# Shaping a helical minibinder against a HAD family phosphatase

The target is a HAD family phosphatase from a Rhodothermaceae bacterium, possibly one domain of the full protein. The site lies mostly in its C-terminal portion, spanning helices, strands and loops, with the N-terminus alongside.

Target sequence: MAAVIFDMDGVLVNSEPLHEKAQDIVCRRFGLDVPKSISPIFKGWTEDRVYEYIAEHFGTGSTNVETLIQAKHAAFASLVDELELIPGAAKLVKELYNLDIPLGLVTSATRADQERAFTKFGLFPYFSSVTTVEDVTEAKPHPQPFLTGAERLGVKPEECIVVEDSKYGVVSALRAGCYVLGLATTFSCDALDDAGAHAVFDSIEKVEPHIKELLSLAVS

Starting binder, 93 residues: SMTLEEIVERYARLMRESYRRIRRRFDKAYERLREQMRTGEGGTPREILESYLEALEEIAEERGQANRFLLGRFREAVERHLEEMRRRGLWPR

A model of the two together, with the target as the first chain:
């Protein structure tokens, strides 16, 4: 039986603008003059890597990375009311659920952030499994997150369709043996294609009919 | 609902699209190799060749995954359709 596994950030929720805003708040609070022009290099980096880079290149040598990360989490939490869905995401989730397609979430987000987002948008009832960063010992692009997600759904990875917005998530899902759809909300279509996504789309509205074709479902 | 012919045509189209995409991936990897060998960008000739071989291995795995997935979906769709026809008494014995 086929299943669909969604990433959260950039696939279900439009969280990237809030992460950028939280970073700006932290950098201003700690007097870190980080140019906006370097933000693109942070795409897909872990939070630890981002703030290690910031501390190394813009800090004073005594700048504490853990303190920056804690401040970023507090700033992000204060912005959660501004969080928005990716257009079409909730509709697709509900449609697949109503068609009895097992749904899983595999996210690099913390459980706290995942629970805030899913509570805000009422998404919990639709998902059979949720895998967060705390549930794994290896991060994307390692296959473990998607292997774990497939196991929790009770399906083989080869029977899973994954929707991902980052090259690291695409590679992770491929290494797990999944069928991978790229959604170009964070990385470009070319970057997702180069990472090996089996098909790439620039919107959920275009992903929806393709998933339905793959599953032999009616396209309305 | 779909006819059996429509199911077959759908998966034939999906397979053709998959092969076209895989061909593009091979062509792109080869053109990158040619440019790197011409310019020296990407390291020594050994490093450039090793990078190309790694890309080819990845593409071969992607092809295998796509094939297995699409054939699995096709088999399941056909089996479901045939069972529905039998249940409704529409398929001659």
């Amino acid at each position: 039986m086929a299943a669909v596994i969604f990433d959260m950030d950039g696939v279900l929720v439009n969280s990237e603008p809030l992460h950028e805003k939280a970073q700006d708040i932290v950098c201003r609070r700690f007097g870190l003059d980080v140019p906006k022009s370097i933000s693109p290099i942070f795409k897909g980096w872990t939070e630890d890597r981002v703030y290690e880079y910031i501390a190394e290149h813009f800090g004073t040598g005594s700048t504490n990375v853990e303190t920056l990360i804690q401040a970023k989490h507090a700033a992000f939490a204060s912005l959660v009311d501004e969080l928005e869905l990716i257009p079409g995401a909730a509709k697709l989730v509900k449609e697949l659920y109503n068609l009895d397609i097992p749904l899983g979430l595999v996210t690099s987000a913390t459980r706290a952030d995942q629970e805030r987002a899913f509570t805000k948008f009422g998404l919990f009832p639709y998902f059979s499994s949720v895998t967060t960063v705390e549930d794994v010992t290896e991060a994307k692009p390692h296959p473990q997150p998607f292997l774990t997600g497939a196991e929790r759904l009770g399906v083989k990875p080869e029977e899973c369709i994954v929707v991902e917005d980052s090259k690291y998530g695409v590679v992770s899902a491929l290494r797990a043996g999944c069928y991978v759809l790229g959604l170009a909300t964070t990385f470009s279509c070319d970057a997702l294609d180069d990472a090996g996504a089996h098909a790439v789309f620039d919107s959920i509205e275009k992903v929806e009919p393709h998933i339905k074709e793959l599953l032999s479902l009616a396209v309305s | 609902s779909m006819t059996l012919e429509e199911i077959v045509e759908r998966y034939a189209r999906l397979m053709r699209e998959s092969y076209r995409r895989i061909r593009r991936r091979f062509d792109k990897a080869y053109e990158r190799l040619r440019e790197q060998m011409r310019t020296g960008e990407g390291g020594t000739p050994r490093e450039i060749l090793e990078s190309y071989l790694e890309a080819l291995e990845e593409i071969a795995e992607e092809r295998g995954q796509a094939n297995r997935f699409l054939l699995g979906r096709f088999r399941e769709a056909v089996e479901r359709h045939l069972e529905e026809m039998r249940r409704r008494g529409l398929w001659p014995r």

All structures here are modeled, so every effect on binding is a prediction, not a measurement. Substitutions are always in the binder. Residues numbered above 150 belong to the target, as do Met1 and Ala2.

## Helix 2 over Leu174, Tyr179 and His198

With p.Glu62Val + p.Gln65Val + p.Trp91Glu, the binder is predicted to far outperform the starting design. Glu62 packs only on Gly196, whereas Val62 adds Leu174 and His198, plus a backbone hydrogen bond to His198. Val65 gives up glutamine's hydrogen bond to the Leu174 backbone but extends its packing from Leu174 and Gly177 to Cys178 and His198. Compact nonpolar side chains plausibly suit this patch, though no substitution is tested alone. Position 91, in a loop, makes no steady contact either way. All three carry forward.

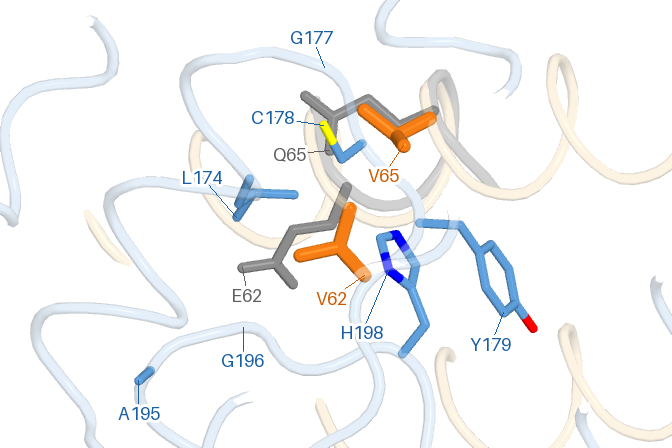
p.Gln65Val and p.Glu62Val near Leu174, Gly196 and His198, with old side chains gray, new ones orange and target residues blue. Each close-up shows one of several predicted models, with close polar atoms joined by dashes; the description keeps to bonds found in a majority of the models.

Introduce p.Ile7Asn + p.Ala66Leu + p.Phe69Leu, and the target is expected to find a much looser partner than the best design so far. No reliable binding arrangement emerges. Ile7 only grazes Leu217, and Ala66 only grazes Tyr179 and His198, but Phe69 packs against Glu159, Ile161, Tyr179 and Leu214. Losing that broad ring is one plausible cause.

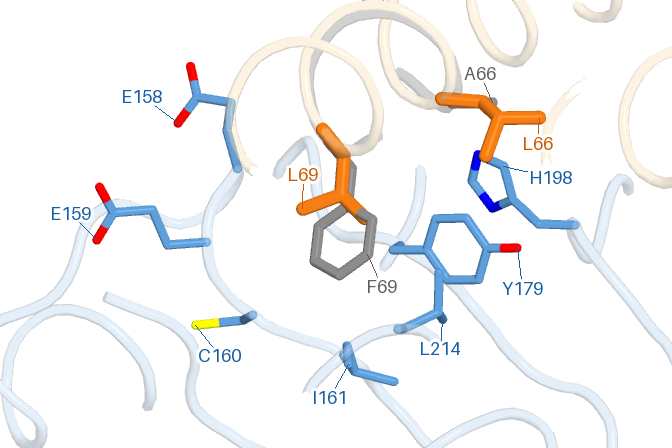
p.Phe69Leu and p.Ala66Leu near Ile161, Tyr179, His198 and Leu214.

## The Glu213–Leu217 stretch and the middle of helix 2

The set p.Arg10Gln + p.Ala66Gly + p.Arg68Phe stands far below the best design so far in predicted binding. The binder docks differently: position 10 trades packing on Leu217 for a hydrogen bond to Glu213, Gly66 makes a backbone hydrogen bond to His198, and position 68 still lacks a steady partner. Glycine may destabilize helix 2.

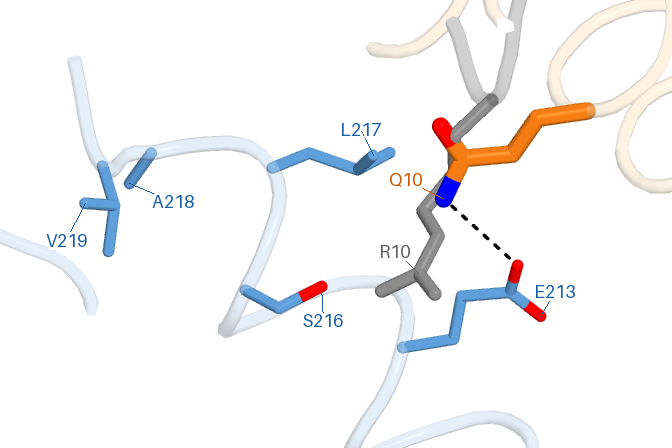
p.Arg10Gln near Glu213, Ser216 and Leu217.

A binder carrying p.Arg10Gln + p.Glu58Lys + p.Ala66Thr is predicted to underperform badly, with no dependable placement on the target. Glu58 has no steady contact to lose. Glutamine may miss Arg10's packing on Leu217, or branched threonine may fit poorly beside Tyr179 and His198.

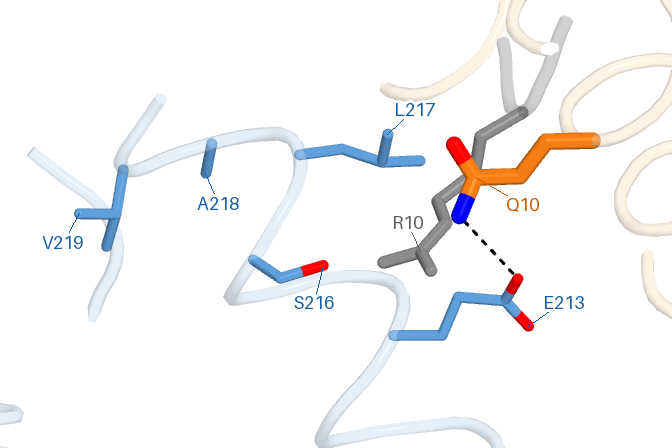
p.Arg10Gln beside Glu213 and Leu217.

Adding p.Ala66Met + p.Arg68Gln + p.Arg73Ile should give the target a looser partner, by prediction. Yet Met66 packs on Tyr179 and His198, previously unengaged Gln68 reaches Glu158, and Ile73 swaps Ala2 for Leu214 while keeping Leu217. The contacts do not explain this loss, a reminder that touching more need not mean fitting better.

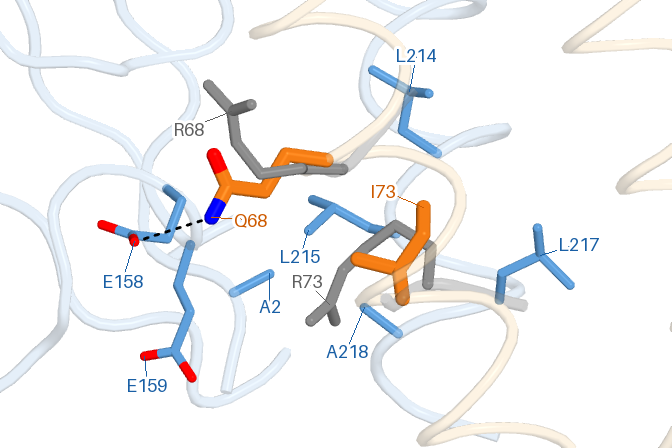
p.Arg73Ile and p.Arg68Gln near Glu158, Leu214 and Leu217.

For p.Arg13Tyr + p.Glu58Ser + p.Val65Gly, modeled binding falls far short of the best design so far. In a different docking arrangement, Tyr13 packs on Glu213 instead of forming arginine's salt bridge, and Gly65 loses all of valine's packing. Ser58 stays unengaged. Both the lost charge pair and the vacated patch probably matter.

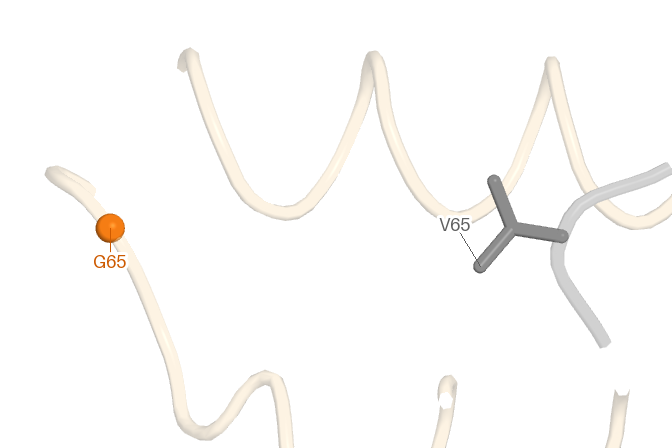
p.Val65Gly with the two binders superimposed and no target residue close enough to draw.

With p.Arg13Val + p.Ala77Ser, the binder is again predicted to underperform heavily. Val13 loses the Glu213 salt bridge, and polar Ser77 loses alanine's packing on Leu217. The binder shifts, and although Arg10 picks up Glu213, Arg21 and Arg25 lose their hydrogen bonds to the backbones of His198 and Asp193. A substitute salt bridge apparently cannot compensate.

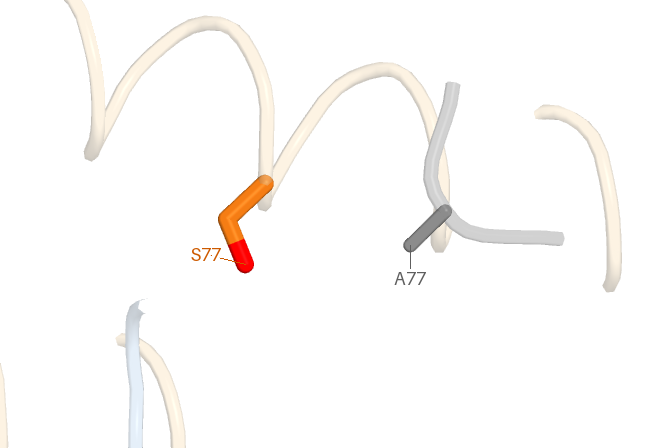
p.Ala77Ser with the two binders superimposed and no target residue within drawing range.

## Helix 1 by Asp193 and His198, with its helix 2 neighbors

Build in p.Arg21Asn + p.Phe69Val, and the expected result is a far looser partner, without a credible docked position. Arg21 hydrogen-bonds to the His198 backbone and packs on His198 and Ala199. Asparagine is probably too short for that, and valine too small to span Phe69's patch.

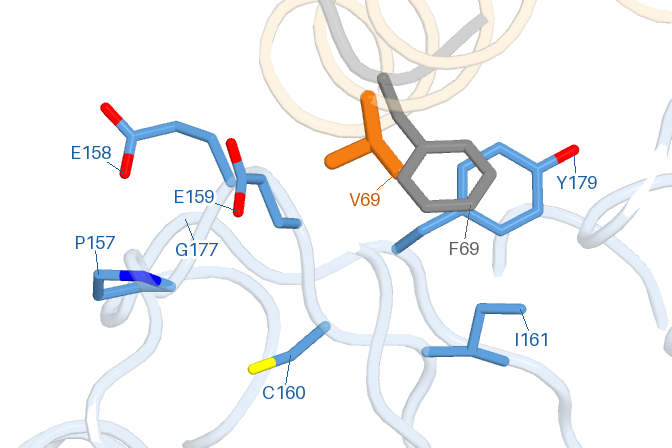
p.Phe69Val, overlaid on the earlier design's pose, near Glu159, Ile161 and Tyr179.

The pair p.Arg21Glu + p.Glu58Arg lands far behind the best design so far in predicted binding, again with no settled placement. Glutamate cannot donate Arg21's hydrogen bond, and it brings negative charge toward a region containing Asp190, Asp193 and Asp194. That seems the likelier problem, though Arg58 may contribute.

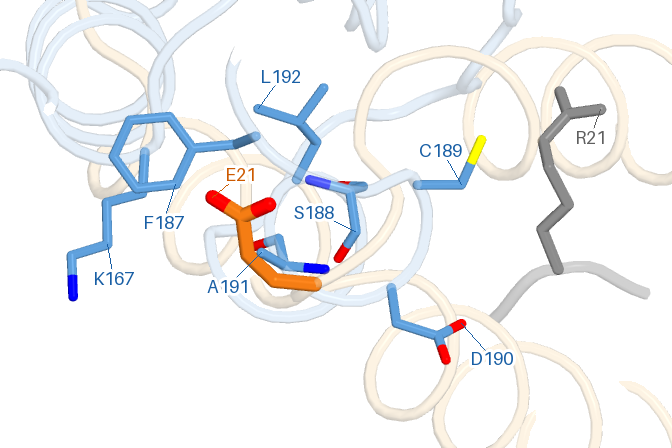
p.Arg21Glu, overlaid on the earlier design's pose, near Cys189, Asp190 and Leu192.

With p.Lys28Arg + p.Arg73Leu, the binder is predicted to perform like the best design so far, which stays in place. Position 28 keeps its charge and moves its salt bridge from Asp194 to Asp193. Leu73 exchanges Ala2 for Leu214 and retains Leu217. Arg80 gains a hydrogen bond to the target's backbone while Arg21 loses one, so the trades may cancel.

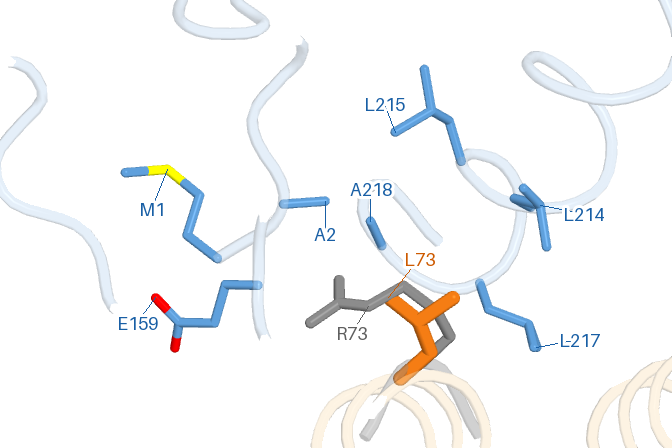
p.Arg73Leu near Ala2, Leu214 and Leu217.

## The nonpolar surface from Leu174 to Leu217

Given p.Val65Asn + p.Phe69Ile, the target is expected to hold the binder much more loosely, and no convincing complex forms. Asparagine puts a polar amide where valine packs on Leu174 and its neighbors, while isoleucine lacks phenylalanine's flat face. Leucine, valine and isoleucine at 69 all accompany large losses, although never as lone substitutions.

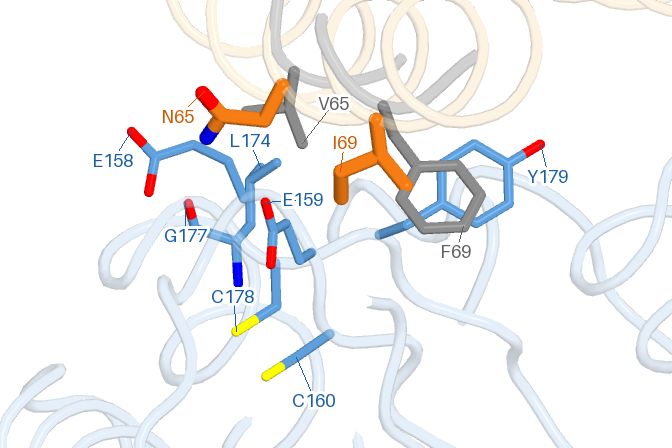
p.Phe69Ile and p.Val65Asn, overlaid on the earlier design's pose, near Glu159, Leu174 and Tyr179.

The combination p.Leu14Val + p.Ala66Thr also trails by a wide predicted margin, with its placement uncertain. Leu14 packs on Glu213, Leu214 and Leu217, which shorter valine may not reach. Thr66 again replaces a small side chain beside Tyr179, and both new residues are beta-branched, which helices tend to dislike.

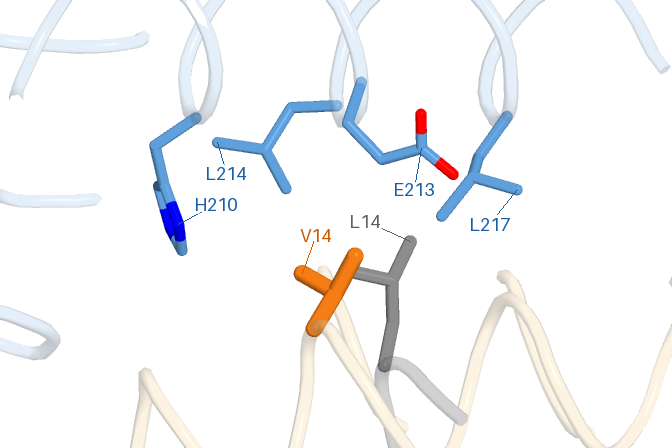
p.Leu14Val near Glu213, Leu214 and Leu217.

## The binder's flanks and the target's last helix

With p.Arg34Leu + p.Leu49Val, the binder is predicted to outperform the best design so far. Neither position touches the target steadily, before or after. Elsewhere, Arg10 hydrogen-bonds to the Glu213 backbone and Tyr11 to Ser216 and the Leu214 backbone, while Arg10, Arg73 and Ala77 stop packing on Leu217. The effect is presumably indirect, perhaps through how the helices sit together. Both substitutions carry forward.

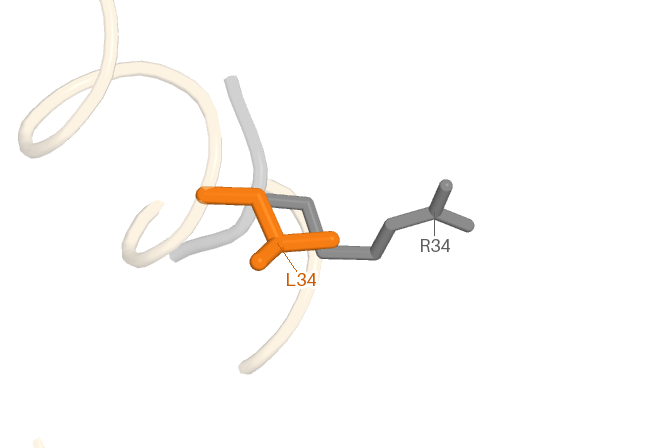
p.Arg34Leu, with no target residue near enough to draw.

Add p.Glu58Leu + p.Arg73Met, and the target is expected to gain a tighter partner still. Leu58 packs on Gly196, where glutamate has no steady contact. Met73 leaves Ala2 to pack on Leu214, Leu215 and Leu217, a leucine cluster that should suit a flexible nonpolar chain. Lys28 also gains a salt bridge to Asp190. Since Ile73 and Leu73 reach two of those leucines in variants that bring no gain, position 73 cannot simply take the credit. Both substitutions are kept.

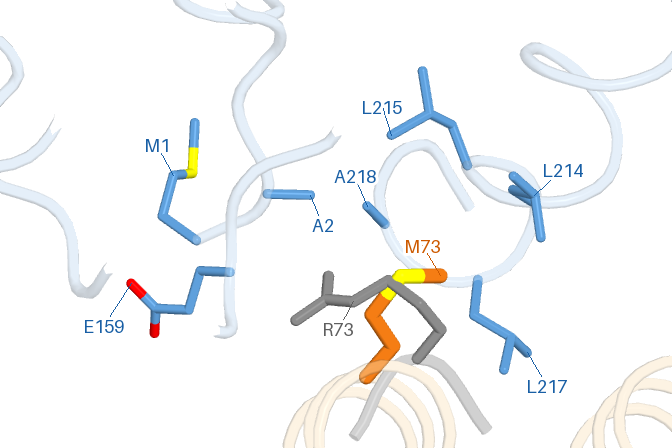
p.Arg73Met near Leu214, Leu215 and Leu217.

The set p.Ile7Val + p.Arg10Thr roughly matches the best design so far in predicted binding and is not adopted. Val7 packs on Leu217, which isoleucine only brushes. Thr10 keeps Leu217 but loses arginine's hydrogen bond to Ser216. Arg10 thus looks replaceable here, so the earlier Gln10 losses may owe more to the accompanying substitutions.

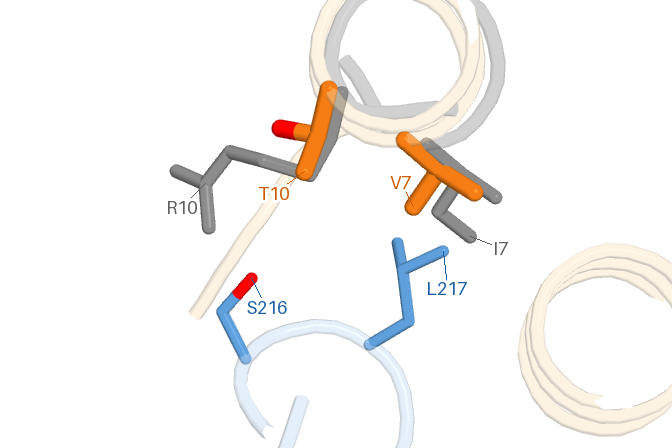
p.Arg10Thr and p.Ile7Val near Ser216 and Leu217.

## The whole interface

The best design overall carries p.Arg34Leu + p.Leu49Val + p.Glu58Leu + p.Glu62Val + p.Gln65Val + p.Arg73Met + p.Trp91Glu. Its modeled interface is confident, and its predicted binding far exceeds that of the start.

Final sequence: SMTLEEIVERYARLMRESYRRIRRRFDKAYERLLEQMRTGEGGTPREIVESYLEALELIAEVRGVANRFLLGMFREAVERHLEEMRRRGLEPR

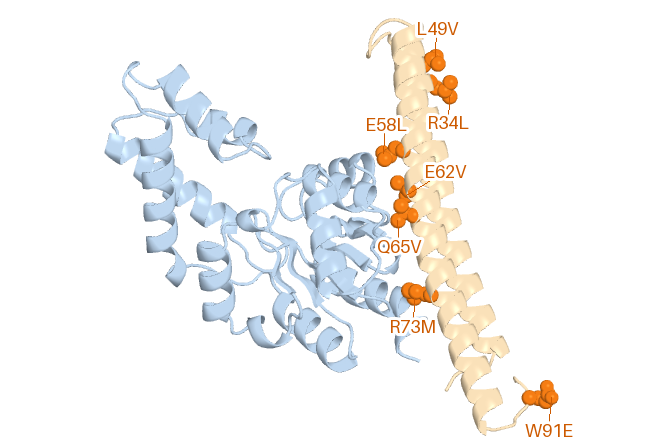
The final complex, with the target pale blue, the binder pale orange and side chains that differ from the start as orange spheres.

The predictions favor a nonpolar stripe along binder helix 2: Leu58 on Gly196, compact valines at 62 and 65 over Leu174 and His198, small Ala66 by Tyr179, aromatic Phe69 across Ile161, Tyr179 and Leu214, and Met73 and Ala77 against the C-terminal leucines. Leu14 joins that cluster from helix 1.

Around this stripe, they favor positive side chains: Arg13 facing Glu213, and Arg25, Lys28 and Arg32 facing the Asp190, Asp193 and Asp194 group. Arg21 also looks worth keeping, although it is not among the final design's steady contacts.

They disfavor glycine or asparagine at 65, replacing Ala66, aliphatic residues at 69, shortening Leu14, removing the charge at 13, and asparagine or glutamate at 21. Because every variant combines substitutions, these preferences remain inferences about individual positions.